Designing a minibinder against a lipocalin-family protein

The target was a lipocalin/cytosolic fatty-acid binding domain-containing protein from Cucujiformia.

Target sequence: MVLIEGKYAHQKSENLDEYFKANGVPYIPRKMMCSTNPTVEISKSGDKWTITTTTMFRTVAYTFKLGEGYEEHMPGTVLKSTTTLEGDKLITVCVAPNGSETVRTYSFSDEGMILTYKHKESQQEAIRHFKRL

Starting binder: GLSEEEYNSPAKQRALAEFLKYQKVLKEKGVEFDPFSENPWKIAKENPEMDDKLESGEISLEEFLEFMKKNQ

Folding the sequences together gives this model.
């Protein structure tokens, strides 16, 4: 089992603009989100996990128990999210109030972390590559 | 799969720098310009024609930001 907890620095991305566009992100915030270099920190305390994402604009953290729903706050909406651990991957399923569903998959290796995004309705996918710090 | 994208292209970094320049000025005038704030997303979603014009280049970033200021 690979180490999941740690800090990860963004290296590169693929198809982020098309993914965010399909997911309804307006032009300006979309270009800004595509141009950021987030740092992701994943930590666990007891049965609670915390995923903290830091960018030049803000830091956002979510604390949750595996399999239990929690809220993710996006501009103008609140997503209902559930994160599970399948093997050595964290999988977050997010459901918007209109029923739209997205999935984030965190895959870990000795080299770092790959974050894969999928928007179910459009089938658009995107990838962020992170190096372990 | 769709097109691959270079994350740190010079064109993207120039666009980001320009947005950050205007963000500071607009915040000083009380206009929220933060990709994680409600106002830029709300205004763009309520005015998709203006957002499309910005993306196509029919209006400038400056023209769009002035529109957002008036609709705050």
């Amino acid at each position: 089992m690979v180490l999941i907890e740690g800090k990860y620095a963004h290296q590169k991305s693929e198809n982020l603009d098309e993914y965010f566009k399909a997911n309804g992100v307006p032009y300006i915030p979309r270009k800004m989100m595509c141009s950021t270099n987030p740092t992701v920190e994943i930590s666990k305390s007891g049965d609670k996990w915390t995923i903290t994402t830091t960018t030049m604009f803000r830091t956002v953290a979510y604390t949750f128990k595996l399999g239990e729903g929690y809220e993710e706050h996006m501009p103008g909406t609140v997503l209902k999210s559930t994160t599970t651990l399948e093997g050595d991957k964290l999988i977050t399923v997010c459901v918007a109030p209109n029923g739209s569903e997205t999935v984030r998959t965190y895959s870990f290796s000795d080299e770092g972390m790959i974050l894969t995004y999928k928007h179910k309705e459009s089938q658009q996918e995107a990838i962020r590559h992170f190096k372990r710090l | 799969g769709l097109s691959e994208e270079e994350y740190n292209s010079p064109a993207k970094q120039r666009a980001l720098a320009e947005f950050l320049k205007y963000q500071k000025v607009l915040k000083e005038k009380g206009v929220e310009f933060d990709p994680f704030s409600e106002n830029p997303w709300k205004i763009a979603k309520e005015n998709p024609e203006m957002d499309d014009k910005l993306e196509s280049g029919e209006i400038s970033l400056e023209e769009f930001l002035e529109f957002m200021k008036k609709n705050q």

All structures and binding effects were computed rather than measured, and the predictions could be mistaken.

The first design carried L16R and was predicted to leave binding about unchanged. Leu16, in the binder's first helix, had rested against target Met56, whereas arginine only grazed target Ser35 and Asn37. The leucine contact therefore seemed dispensable, and the starting binder remained the current lead.

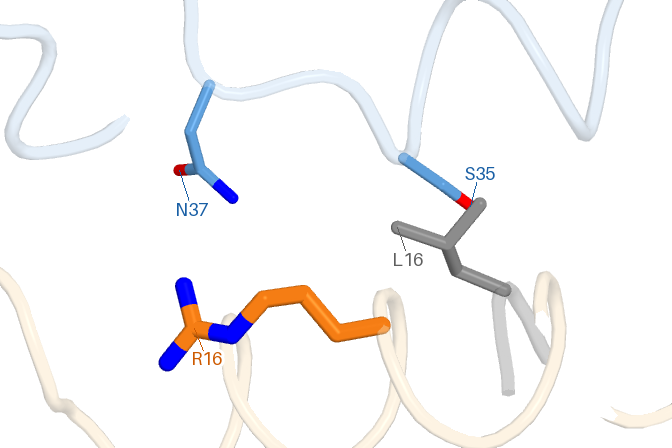
L16R near target Ser35 and Asn37, with the old side chain gray, the new one orange and target residues blue. The close-ups each come from a single predicted structure, whose polar contacts are dashed; a bond that most other predictions lack is treated as absent in the text.

With L16R+P35E+I43F+L54F, the modelled complex appeared less stable than the current lead's. The binder shifted, and its loop position 35 exchanged proline's contacts with target Pro29, Met32 and Phe57 for contact with Met33 and a hydrogen bond to Thr55. Binder Arg16 met target Ser35, binder Phe54 kept leucine's partners, and position 43 stayed off the interface. Placing a charge on a nonpolar patch may have hurt, although no substitution could be singled out.

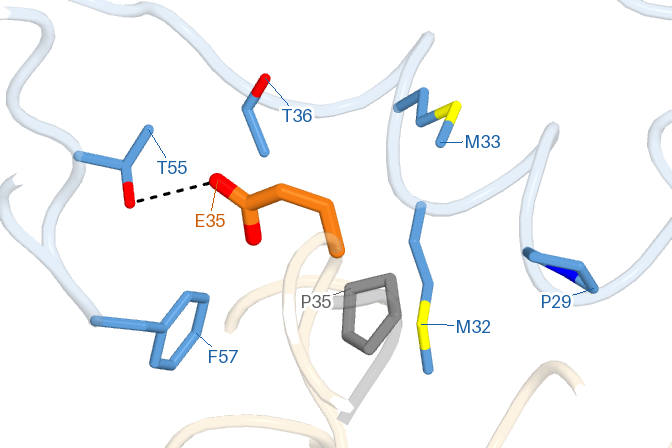
P35E among target Pro29, Met32, Met33, Thr36, Thr55 and Phe57.

Where L2H was made, predicted affinity was preserved. Neither side chain at this position in the binder's N-terminal loop made lasting contact with the target.

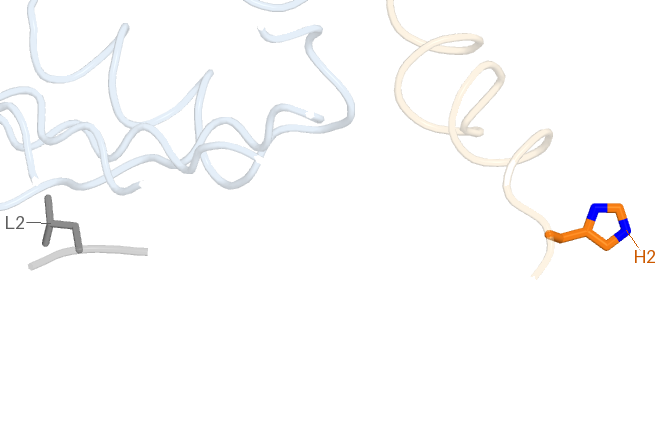
L2H, with no target residue close enough to show.

For the E4S design, binding was expected to be on par with the current lead's. Binder loop position 4 stayed off the interface, and a new contact between binder Lys12 and target Ser35 brought no evident benefit.

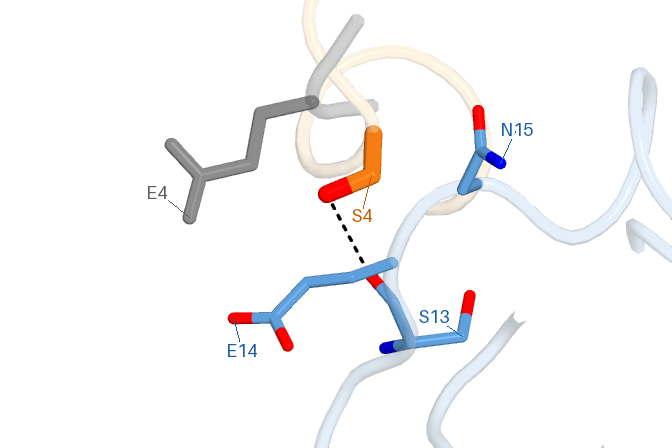
E4S with target Ser13, Glu14 and Asn15.

The computed verdict on E4D was neutral. The shorter acid did not engage the target either, and binder Phe33 lost touch with target Ile28 at no apparent cost.

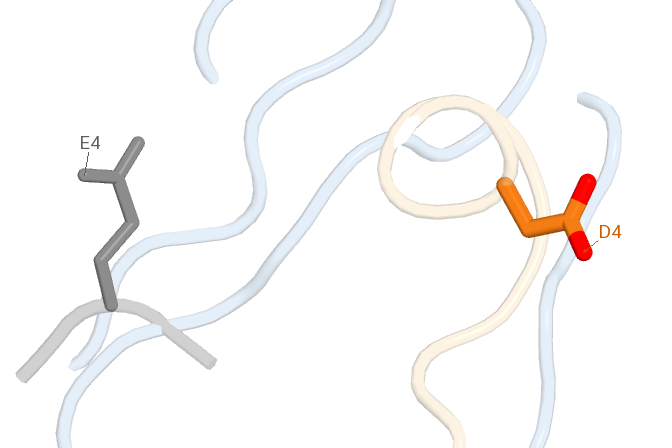
E4D, with no target residue in range.

With P35M, binding was expected to decrease relative to the current lead. Methionine lay against target Met33 and Thr36 instead of Pro29, Met32 and Phe57. Since even a nonpolar replacement fared poorly, proline's compact ring and its restraint of the binder's loop probably mattered, which would also fit the earlier design containing P35E.

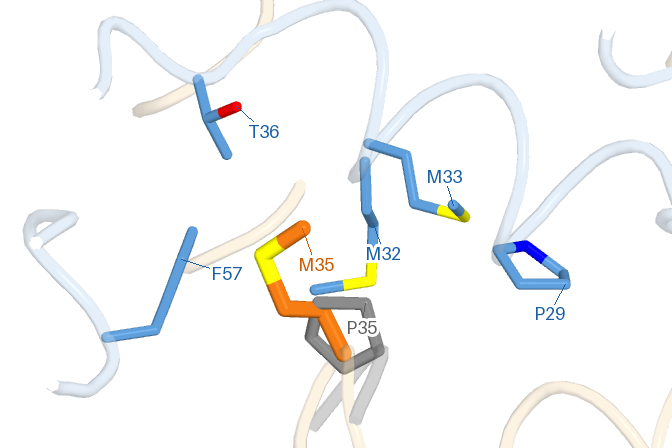
P35M among target Pro29, Met32, Met33, Thr36 and Phe57.

The combination E5R+F19L+D34E+E38S was predicted to weaken binding. In a shifted pose, binder residue 19, in helix 1, moved from target Met32 to Lys31, and loop residue 34 traded a salt bridge with target Arg58 for contact with Phe57. Binder Glu38 had lain against target Gly76, but serine merely brushed target Pro75. Binder position 5 remained unengaged, while binder Pro40 reached target Pro29. Any of the losses could have contributed.

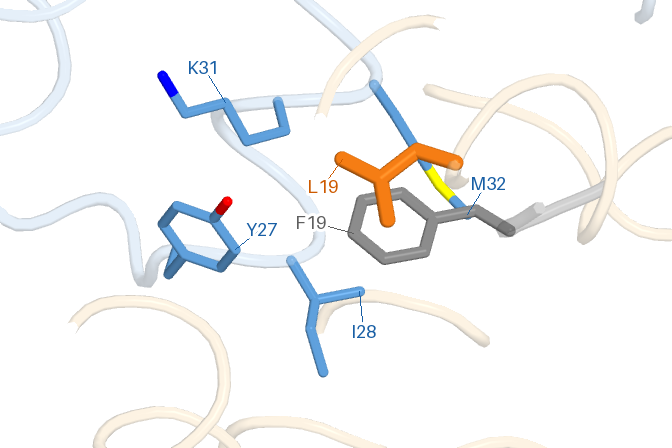
F19L beside target Tyr27, Ile28, Lys31 and Met32.

Carrying P40Y, the modelled complex appeared far more stable than the current lead's. Pro40, in the binder's second helix, had made no consistent contact, but tyrosine settled against target Pro26 and Pro29. Aromatic faces pair well with proline rings, a likely source of the gain. The binder also repositioned, giving up the salt bridge from its Asp34 to target Arg58 and the contact of its Pro35 with target Phe57. This design became the current lead.

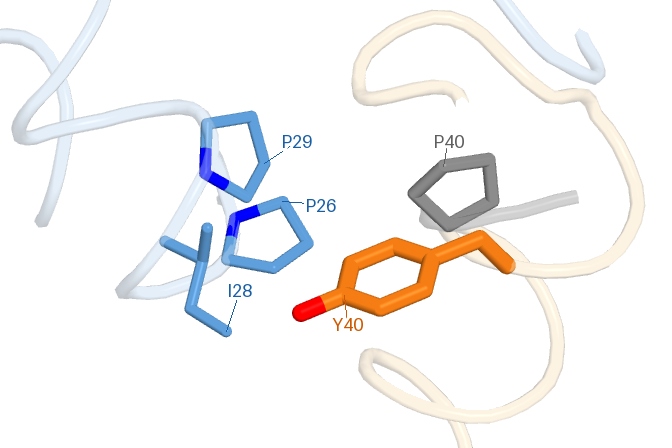
P40Y beside target Pro26, Ile28 and Pro29.

Where D51L was made, predicted affinity fell sharply. Asp51, in the binder's third helix, had touched target Pro26 and Tyr27 and formed a hydrogen bond to the Tyr27 backbone. A leucine side chain cannot make that bond, and the design could not be placed reliably on the target, suggesting that the aspartate served as an anchor.

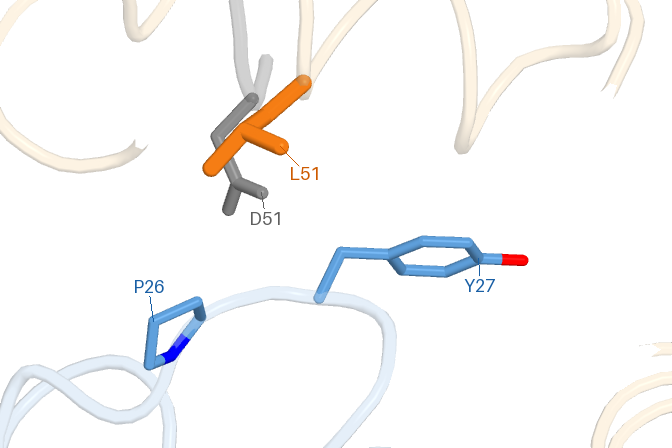
D51L beside target Pro26 and Tyr27.

For the L61A design, binding was expected to be stronger than the current lead's. Leu61, in the binder's fourth helix, had only skimmed target Ile28, and alanine made no regular contact. As the pose shifted, binder Leu16 gained target Met32, binder Phe19 left target Met32 and Phe57 for Ile28, and binder Tyr40 lost target Pro26. Removing bulk may have let the helices settle differently, though these exchanges did not clearly explain the gain. L61A was carried forward with P40Y.

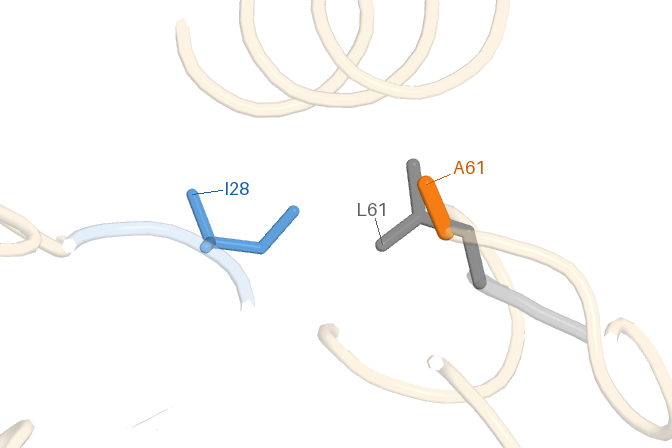
L61A near target Ile28.

The computed verdict on K12M+F19M+E38F+A44E was a large loss. In the current lead, binder Lys12 and Phe19 had contacted target Lys31 and Ile28, respectively, while binder Glu38 and Ala44, in helix 2, had met target Gly76 and Pro26. No dependable arrangement emerged for the new complex. A charged glutamate might have fitted poorly where alanine met proline, but its effect was not isolated.

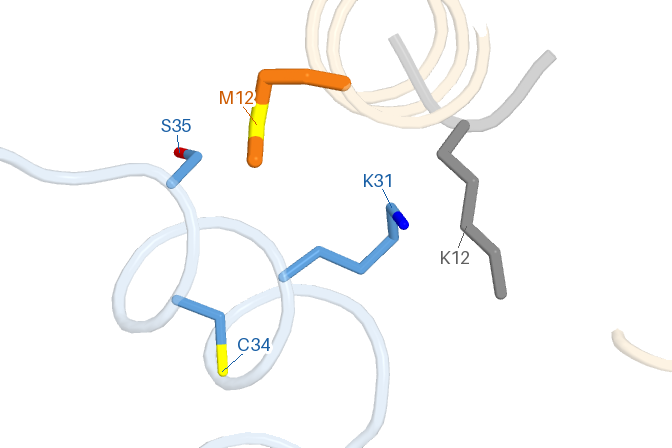
K12M, overlaid on the earlier pose, with target Lys31, Cys34 and Ser35.

With K12Y+F19K+F36V+E55L, binding was expected to drop far below that of the current lead. The pose became uncertain, leaving only the old contacts to interpret. Binder Glu55, in helix 3, had formed salt bridges with target Lys21 and Arg30, which leucine could not keep. Binder Phe36 had covered target Pro29, Met32 and Met33, and F19K put a charge where phenylalanine had met target Ile28. These changes plausibly outweighed any relief from removing binder Lys12 beside target Lys31.

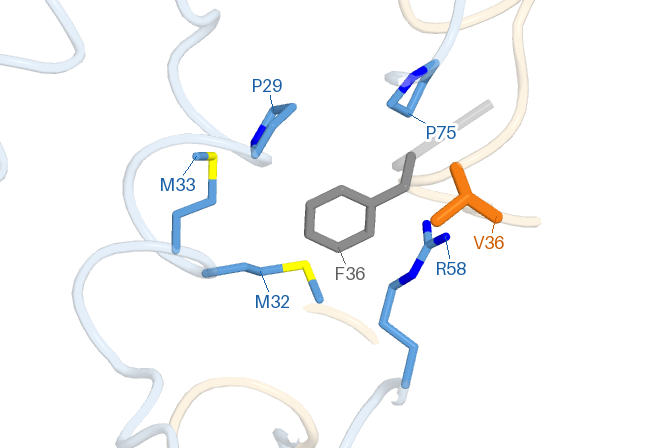
F36V among target Pro29, Met32, Met33, Arg58 and Pro75.

The set L20E+P35E+E38K+D51W was predicted to weaken binding greatly. Again no trustworthy pose was found. Binder Leu20 had been free of the target, but the other substitutions removed the proline lying on target Ile28, Pro29 and Met32, reversed a charge beside target Gly76, and eliminated the aspartate bonded to target Tyr27. Judging from D51L, that last loss alone might have sufficed.

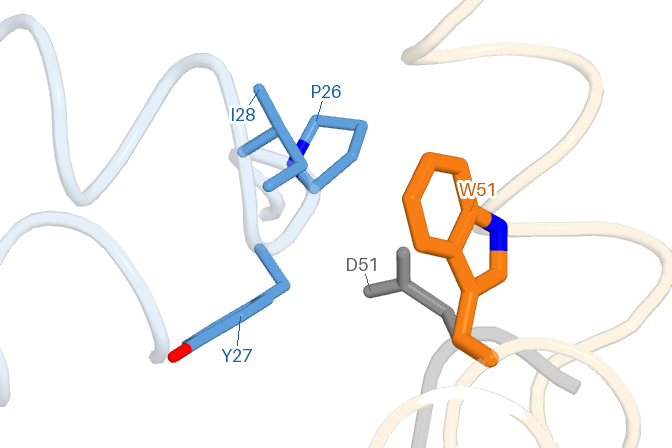
D51W, overlaid on the earlier pose, with target Pro26, Tyr27 and Ile28.

Carrying E6D+K12Q+F36M+L54Y, the modelled complex appeared more stable than the current lead's. Binder Lys12, in helix 1, had held its positive charge near target Lys31, whereas neutral glutamine formed hydrogen bonds to target Asn37 and the backbone of Thr36. Binder Met36 retained target Pro29 and Met32 but not Met33, binder Tyr54 retained target Tyr27 and Ile28, and binder position 6 stayed unengaged.

The accompanying shift brought binder Ala15 against target Lys31, Cys34 and Ser35, and drew binder Leu16 and Pro35 off target Met32. Replacing repulsion with hydrogen bonds was a plausible explanation, but the credit belonged to the group, and all four substitutions entered the current lead.

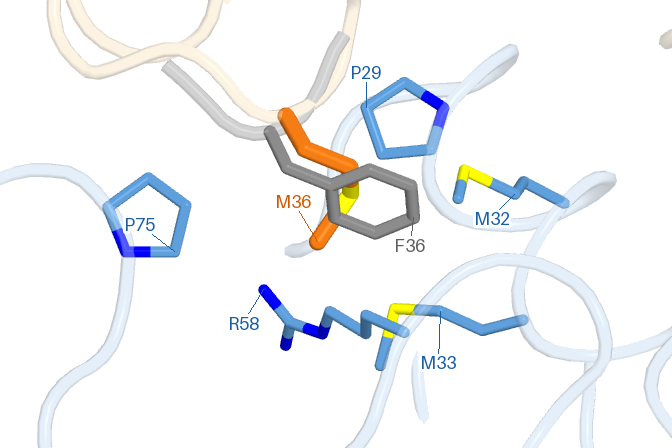
F36M among target Pro29, Met32, Met33, Arg58 and Pro75.

Where L2F was made, computed affinity held level. Like leucine and histidine before it, phenylalanine at binder position 2 found no stable partner on the target.

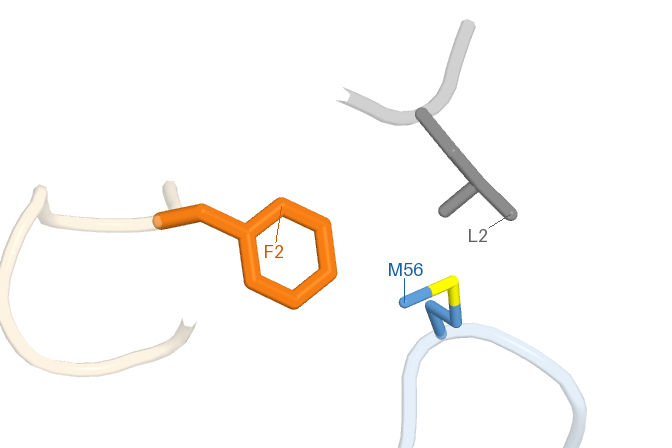
L2F with target Met56.

For the D6Q design, binding was expected to match the current lead's. Aspartate in this binder loop had made no persistent contact, and glutamine only just reached target Asn37, apparently too lightly to matter.

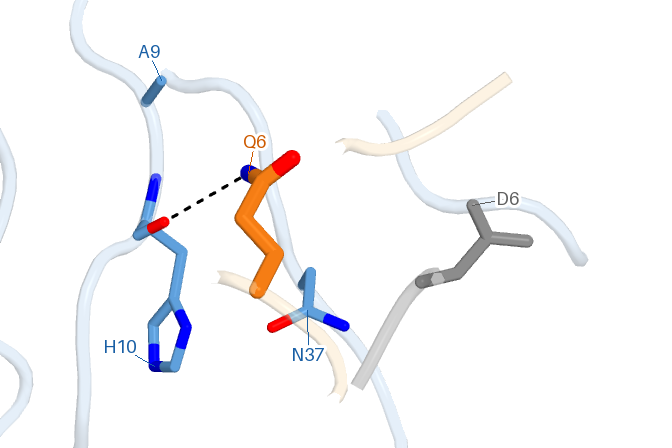
D6Q with target Ala9, His10 and Asn37.

The computed verdict on L16R+Y22F+M36F+Y40L was a heavy loss. Binder Leu40 lacked tyrosine's contact with target Pro29, and binder Arg16 scarcely reached target Ser35. Binder Phe22 still met target Ile28, while the restored binder Phe36 left target Pro29 and spread over Met32, Phe57, Arg58 and Pro75. Some contacts formed elsewhere, but binder Ala15, Glu18 and Pro35 parted from target Ser35, Tyr27 and Ile28, respectively. Given the P40Y result, losing that tyrosine was a likely contributor, although Y40L was never tried alone.

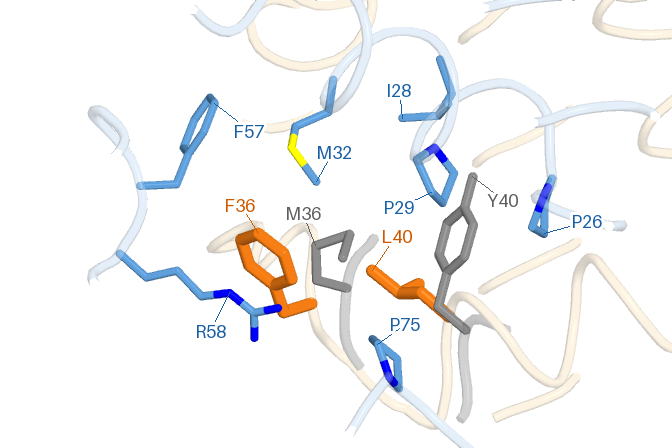
M36F+Y40L among target Pro26, Ile28, Pro29, Met32, Phe57, Arg58 and Pro75.

The best design overall thus carried E6D+K12Q+F36M+P40Y+L54Y+L61A and was predicted to bind far better than the starting binder, with a confidently modelled interface.

Final binder: GLSEEDYNSPAQQRALAEFLKYQKVLKEKGVEFDPMSENYWKIAKENPEMDDKYESGEISAEEFLEFMKKNQ

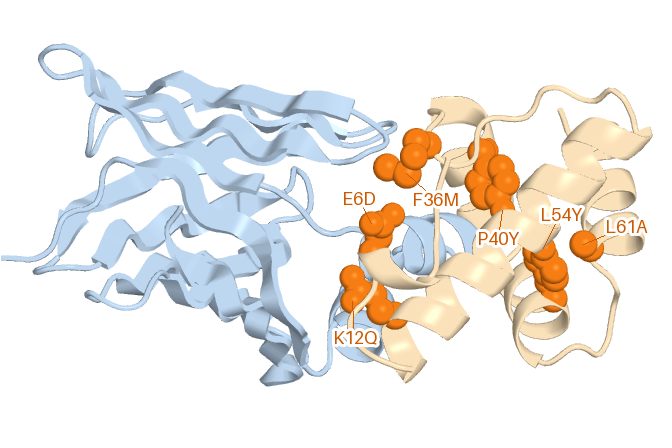
The final complex, with the target pale blue, the binder pale orange and the substituted side chains as orange spheres.

The predictions favored a binder that covered the target's largely nonpolar stretch from Val25 to Met32. On the binder, this meant aromatic Tyr40 against target Pro29, Trp41 spanning target Val25, Pro26, Pro29, Met74 and Pro75, and small Ala44 beside target Pro26. Binder Phe19, Tyr22, Pro35 and Tyr54 surrounded target Ile28, and binder Met36 lay on target Pro29 and Met32. Polar contacts bordered this patch: binder Asp51 and Glu18 bonded to target Tyr27, binder Glu55 paired with target Lys21 and Arg30, and neutral binder Gln12 reached target Thr36 and Asn37.

The predictions also preferred alanine to leucine at binder position 61, while single substitutions near the N-terminus offered nothing. They argued most directly against replacing binder Asp51 or Pro35 and, less certainly because substitutions came in groups, against removing binder Tyr40 or Glu55 or introducing charges against the nonpolar patch.